Reading the interface between a nanobody and a TGS domain

The target is a TGS domain-containing protein from Anaerolineae, and the sequence used may be just one domain of it.

Target sequence: MRFLEVHLTLHGILRDYLPRPAKGKTTLTLPEGATIEDVCEQLKIKQTVSAAVGGVQVENNHVLQDGDEVQMFRMIGGG

The site includes strand residues Phe3 and Lys25 to Leu30, loop residues Leu18, Pro19 and Pro31 to Ala34, and a helix carrying Asp38, Glu41, Gln42 and Leu43. The binder is a 122-residue nanobody, numbered sequentially rather than by an antibody scheme.

Starting binder: QVQLVESGGGSVQPGGSLRLSCVVSGYTSNLFLSGWFRQVPGKGLEWVSGILTVSGRAYYADSVKGRFTISQDNAKNTVYLQMNSLKPEDTAMYYCAAVLWDYDTGKPPTYWGKGTQVTVSS

Here is the predicted structure of the unmutated complex.
Amino acid sequence: MRFLEVHLTLHGILRDYLPRPAKGKTTLTLPEGATIEDVCEQLKIKQTVSAAVGGVQVENNHVLQDGDEVQMFRMIGGG
Amino acid sequence: QVQLVESGGGSVQPGGSLRLSCVVSGYTSNLFLSGWFRQVPGKGLEWVSGILTVSGRAYYADSVKGRFTISQDNAKNTVYLQMNSLKPEDTAMYYCAAVLWDYDTGKPPTYWGKGTQVTVSS
């Protein structure tokens, strides 16, 4: 299937981009080729984030794969 | 209830063009991702194209890049697939799919249309 499923966890203040019952976690359905940046745009996250996939830090242009475990953090010191 | 209605299918000769439309009705305003899939006789379901509704960013399977264009009109909850330079191998039933943004479930539901037939033959 070329719609991908990724499991997103937002940490700290980023949790405010999801409803409270979600507790900062959601499953997203994305097209093949979607990136970390696409997730941010879709969730209307305008601030700069730090992202990890499978516990490994990635750049925001990282292309996602089906089943990816994505975590996002507010950038330290910037804000 | 969410309903997807495809239209615009038909028969064309190789090299021709068709434009598919998909209207999403029912629950409004939460459309997250729209796309097109196709089923070729004797094969499973194949993804063709997708569009993220907020960014408008479009994605394509390699087999259709450069020939097909997906677009949307969010005011009408409608997604389009412009198919140019059609080939006999594009013959398939084309299905619209829509994913609504539902934070309350652990898995956002995908809704499907009934399909519209595209036939490319000389």

Nothing here is measured in a lab: the structures and outcomes are all computed. Every substitution is in the binder, and each variant is built on and compared with the current lead, initially the starting design.

We begin with Y59D+V99R+G106H. Tyr59 in CDR2 lies against target Pro31, Gly33 and Ala34 and hydrogen bonds to Asp38. In CDR3, Val99 touches target Phe3 and Thr29, and the Gly106 backbone bonds to Thr27. Next to the current lead, this variant is predicted to bind far worse, with no reliable pose. An aspartate near target Asp38 and an arginine in a greasy contact are both plausible culprits.

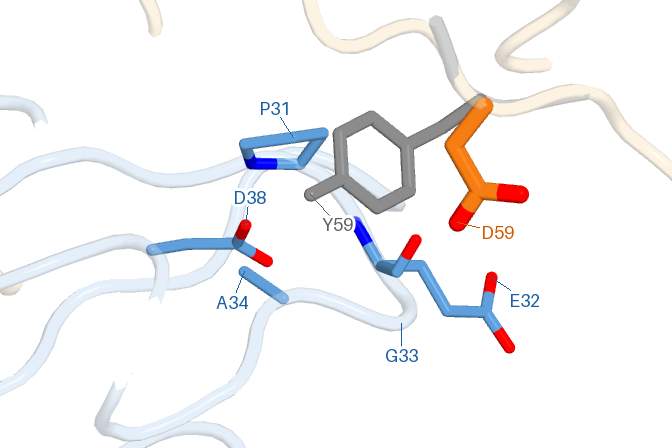
Y59D laid onto the earlier pose near target Pro31 and Asp38, with the old side chain gray, the new one orange and target residues blue. Only one of the repeated predictions is pictured each time, with dashes for its possible hydrogen bonds; the text goes by what most predictions agree on, which may be fewer bonds.

L52A shortens a CDR2 leucine that sits against target Pro31, Asp38 and Gln42. Predicted affinity falls far below that of the current lead. No dependable pose emerges, probably because alanine cannot fill the space between the target's loop and helix.

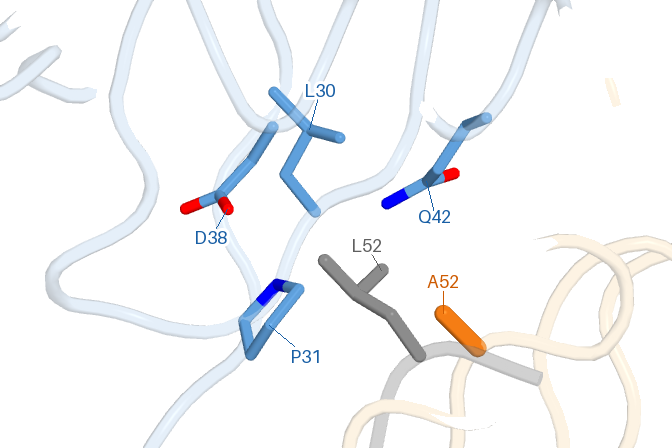
L52A beside target Leu30, Pro31, Asp38 and Gln42.

Y59F removes the hydroxyl that bonds to target Asp38 from the ring lying on Pro31, Gly33 and Ala34. This likely makes a far tighter binder, and it becomes the current lead. Phe59 keeps the ring contacts without the hydrogen bond. Perhaps that bond does not repay the cost of stripping water from the polar groups.

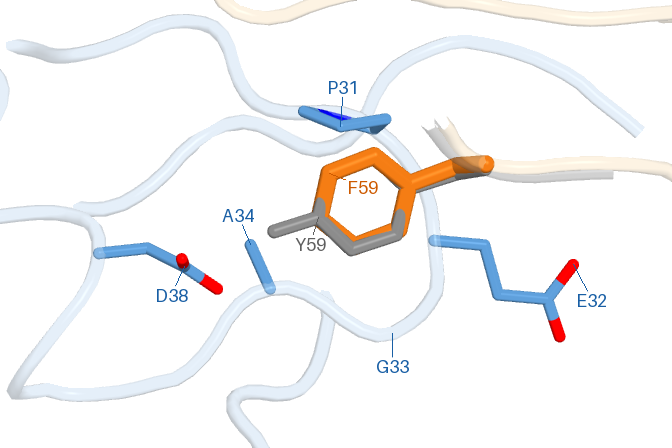
Y59F beside target Pro31, Gly33, Ala34 and Asp38.

L33F+L52E+V99A alters Leu33 in CDR1, which nestles against target Phe3, Thr29, Leu30 and Pro31, along with Leu52 at the helix and Val99 on Phe3 and Thr29. Following these substitutions, the binder is expected to bind far more weakly. Its placement is uncertain. Glu52 would bring negative charge near target Asp38, though crowding at 33 or a gap at 99 could also matter.

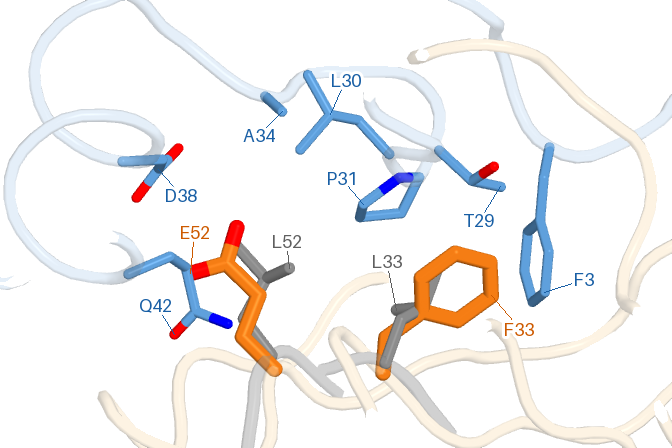
L33F and L52E laid onto the earlier pose near target Phe3, Pro31, Asp38 and Gln42.

F32T+L52A+F59Y replaces Phe32 in CDR1, which contacts target Leu28, Leu30 and Gln42, trims Leu52 at the helix, and restores the hydroxyl to the ring on Pro31. Against the current lead, modelled binding is far worse, with no trustworthy pose. Ala52 and Tyr59 have each already proved unfavorable, so we learn little about Thr32.

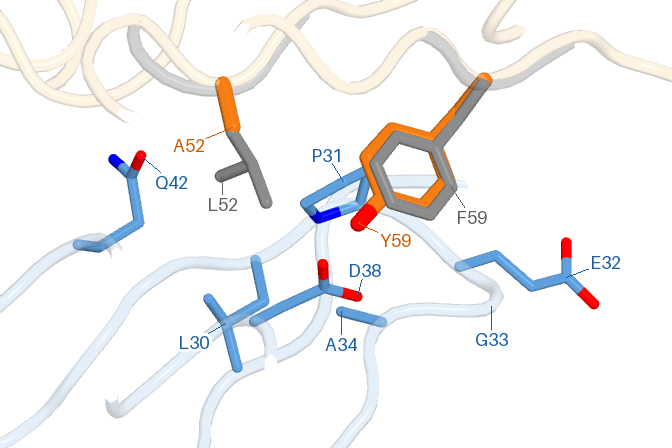
F59Y and L52A laid onto the earlier pose near target Pro31, Asp38 and Gln42.

P109S changes a CDR3 proline with no persistent target contact. Predicted affinity stays about the same, and the substitution is not kept. Ser109 is also out of contact, but the loop seems to shift: Trp101 gains target Leu18 and a hydrogen bond to Thr26, Pro108 meets Thr27, and Lys107 leaves Glu5.

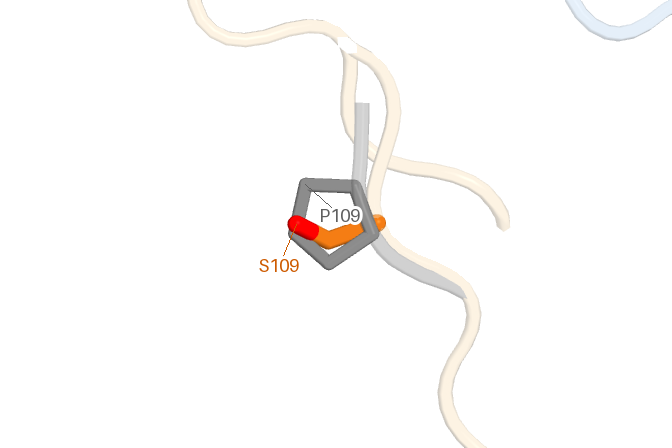
P109S, with no target residue close enough to draw.

D104N+G106A+P109S lies wholly in CDR3, where Asp104 and Pro109 have no lasting target contact and Gly106 only grazes target Thr27. The combination likely makes a tighter binder and becomes the current lead. Ala106 rests on target Pro19 and bonds through its backbone to Thr26, Asn104 brushes Pro19, and the shifts seen with P109S recur. Since P109S alone is neutral, the gain probably involves Ala106, Asn104 or both.

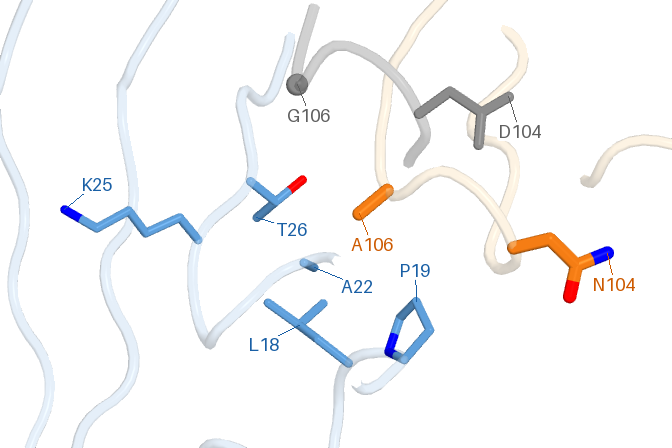
G106A and D104N near target Pro19 and Thr26, with the old binder laid onto the new pose.

L33I+R57Y+Y103F changes Leu33 against target Phe3 and Thr29 to Pro31, Arg57 in CDR2, which forms a salt bridge with target Asp38, and Tyr103 on target Leu18 and Pro19. Afterward, predicted binding is far weaker, and no convincing pose is found. Losing the charge pair may hurt, as may isoleucine's branching close to the backbone.

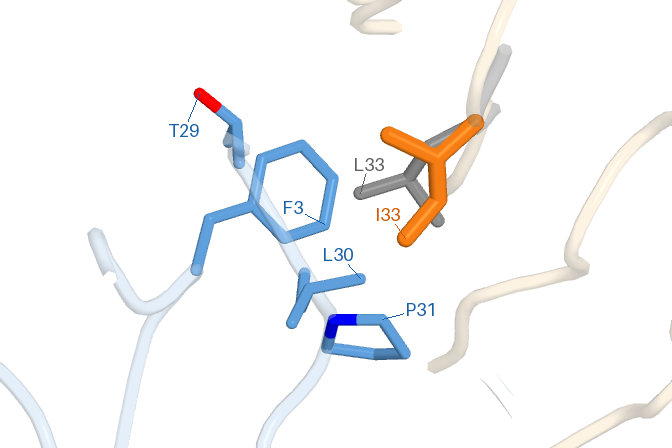
L33I laid onto the earlier pose near target Phe3, Thr29, Leu30 and Pro31.

F59Y+W101F+A106Y involves Phe59 on the target's Pro31 loop, Ala106 on Pro19 and Thr26, and Trp101, which touches target Leu18, Thr26, Leu28 and Leu43 and hydrogen bonds to Thr26. Compared with the current lead, this variant is computed to bind far worse. Tyr59 regains Asp38 but loses Gly33 and Ala34, while Tyr106 spreads over Pro19, Pro21 and Ala22 without the backbone bond. Phe101, whose ring has no hydrogen bond donor, only skims Thr26. These losses may outweigh the added packing.

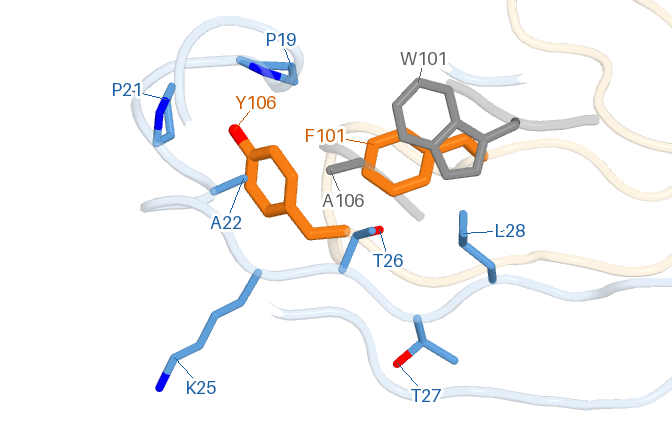
A106Y and W101F near target Pro19, Pro21, Ala22 and Thr26.

F32I+S55L+R57F replaces residues facing the target helix: Phe32 on Gln42 and nearby leucines, Ser55 in CDR2 against Glu41 and backbone-bonded to Gln42, and Arg57 paired with Asp38. Expected affinity drops far below the current lead's, and the pose is unresolved. Greasy side chains at 55 and 57 probably suit this acidic surface poorly, although no substitution is isolated.

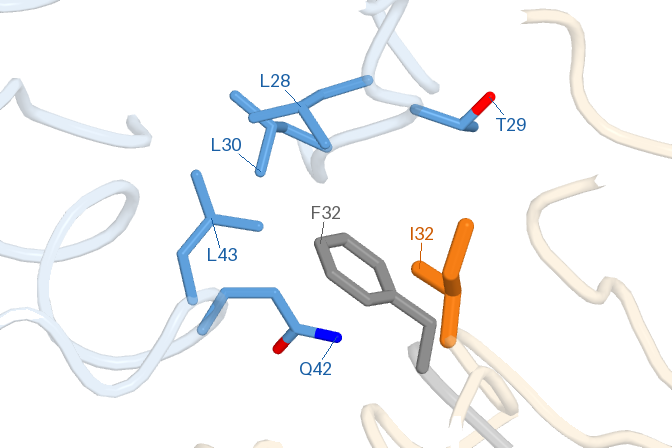
F32I beside target Leu28, Leu30, Gln42 and Leu43.

T53V swaps a hydroxyl for a methyl on a CDR2 residue that just reaches target Gln42. It likely leaves the binder neither tighter nor looser, and is not kept. Val53 is equally peripheral, which may explain the indifference.

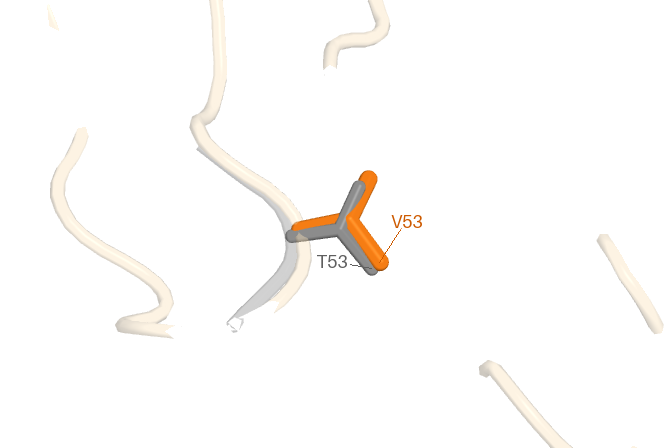
T53V, with no target residue close enough to draw.

W101Y shrinks the ring that bonds to target Thr26 and contacts Leu18, Leu28 and Leu43. With it, the binder is predicted to bind more weakly, so the current lead stands. Tyr101 keeps the hydrogen bond but loses the leucine contacts, suggesting that in this setting the smaller ring reaches them poorly.

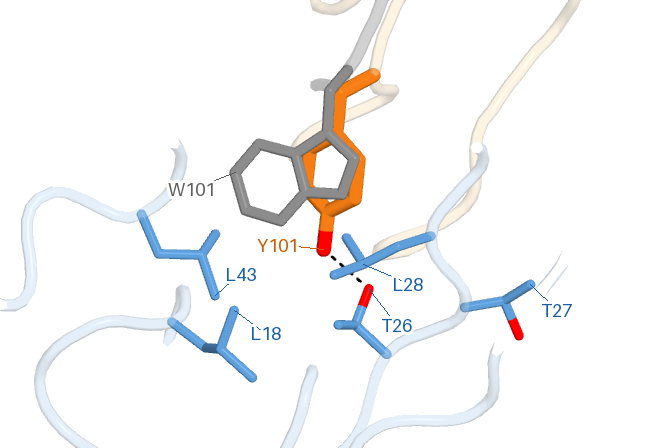
W101Y beside target Leu18, Thr26, Leu28 and Leu43.

S34L+W101Y+P108S combines that same substitution with changes to Ser34 in CDR1, which grazes target Phe3, and Pro108, which rests on Thr27. This variant is modelled to bind better than the current lead and takes its place. Tyr101 now reaches Leu28 and Leu43 while bonding to Thr26, and Tyr103 gains Leu43, though Phe32 leaves Leu28 and Leu30. Leu34 has no stable target contact, and Ser108 only brushes Thr27 and Thr29. Because W101Y alone is unfavorable, one or both partners probably help indirectly, perhaps by reseating CDR3.

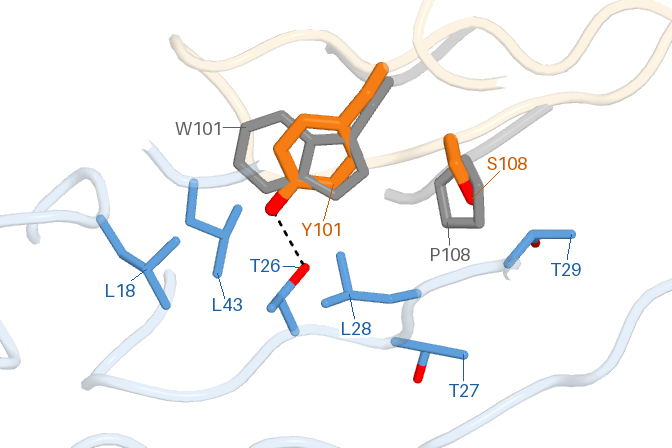
W101Y and P108S near target Thr26, Thr27, Leu28, Thr29 and Leu43.

L33W+R57H+S108N alters Leu33 against target Phe3 and Thr29 to Pro31, Arg57 at Asp38, and Ser108 lightly touching Thr27 and Thr29. Predicted affinity is greatly diminished. Trp33 retains most of the packing, Trp33 and Asn108 both hydrogen bond to Thr29, and His57 hydrogen bonds to Asp38. Target Phe3 loses framework Trp47 but gains Thr110 and Trp112. The new bonds may not offset the lost salt bridge and rearranged packing.

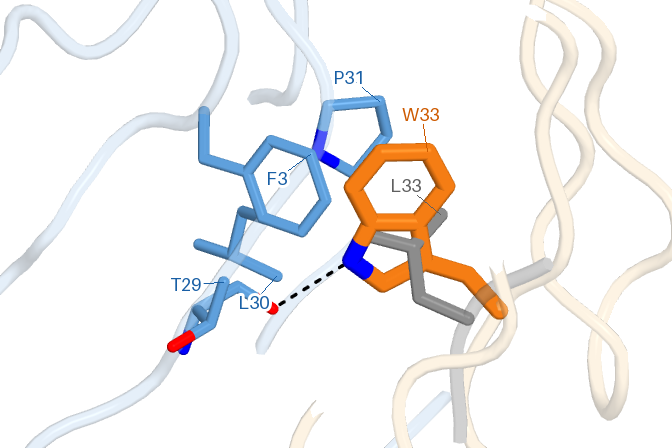
L33W beside target Phe3, Thr29, Leu30 and Pro31.

V54I enlarges a CDR2 residue that touches target Gln42 and bonds to it through the backbone. The binder is likely no tighter or looser, and the current lead stays. Ile54 makes the same contacts, as one might expect when the hydrogen bond needs no particular side chain.

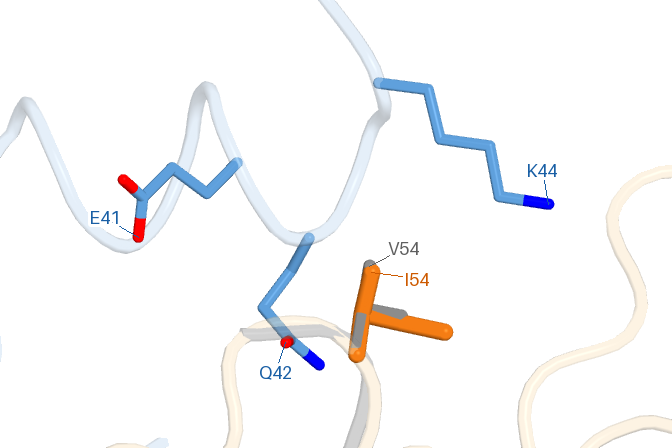
V54I beside target Glu41, Gln42 and Lys44.

L33A+F59Y+S108T changes Leu33 against target Phe3 and the strand, Phe59 on the Pro31 loop, and Ser108 near Thr27 and Thr29. Following these substitutions, computed binding is far weaker. Ala33 loses hold of the target, Tyr59 bonds to Asp38 again, and Thr108 remains marginal. Binder Trp47, Ser55 and Tyr101 also lose interactions with target Phe3, Glu41 and Thr26, respectively. The gap at 33 and the restored hydroxyl probably both contribute.

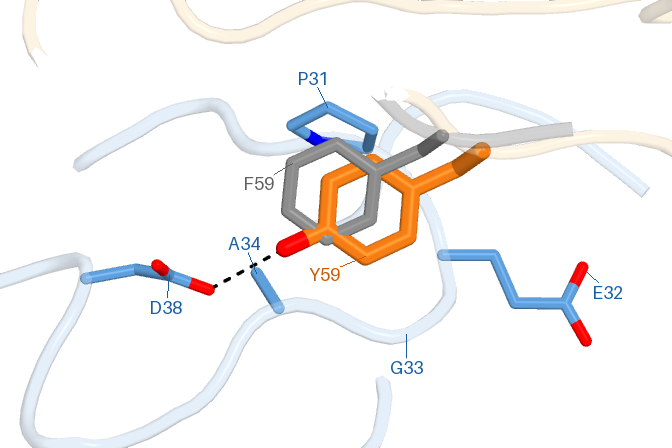
F59Y beside target Pro31, Gly33, Ala34 and Asp38.

The best design overall carries S34L+Y59F+W101Y+D104N+G106A+P108S+P109S. It has a confidently modelled interface and is predicted to bind far better than the start.

Final binder: QVQLVESGGGSVQPGGSLRLSCVVSGYTSNLFLLGWFRQVPGKGLEWVSGILTVSGRAFYADSVKGRFTISQDNAKNTVYLQMNSLKPEDTAMYYCAAVLYDYNTAKSSTYWGKGTQVTVSS

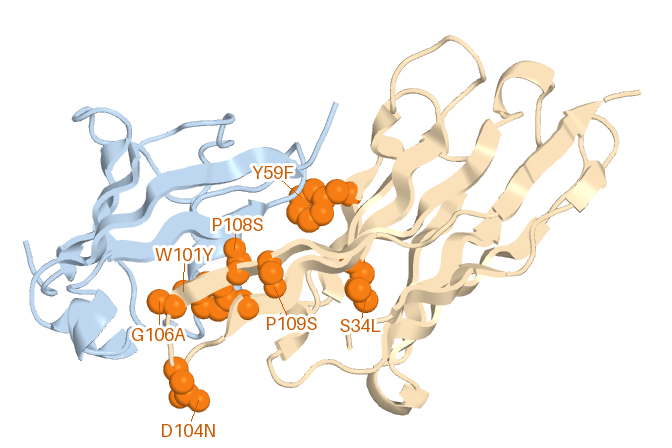
The final complex, with the target pale blue, the binder pale orange and side chains that differ from the start as orange spheres.

The predictions favor nonpolar cover for target Phe3 and the stretch from Thr29 to Ala34, supplied by binder Leu33, Leu52, Phe59 and Val99 with framework Phe37 and Trp47. The clearest evidence is for leucine over alanine at 52 and phenylalanine over tyrosine at 59. At the target helix, the favored designs keep Arg57 paired with Asp38 and backbone bonds from Phe32, Val54 and Ser55 to Gln42. In CDR3, they use a ring at 101 that both bonds to target Thr26 and reaches Leu28 and Leu43, with a small Ala106 against Pro19. Binder positions 53, 54 and 109 tolerate the modest changes tried.

The predictions argue against shrinking Leu52 or restoring the hydroxyl at 59. On evidence from combined substitutions only, they also discourage placing acids near target Asp38, replacing Leu33 or Arg57, and adding bulk at 106. An extra hydrogen bond is no assurance of better predicted binding here, and its worth appears to depend on the packing around it.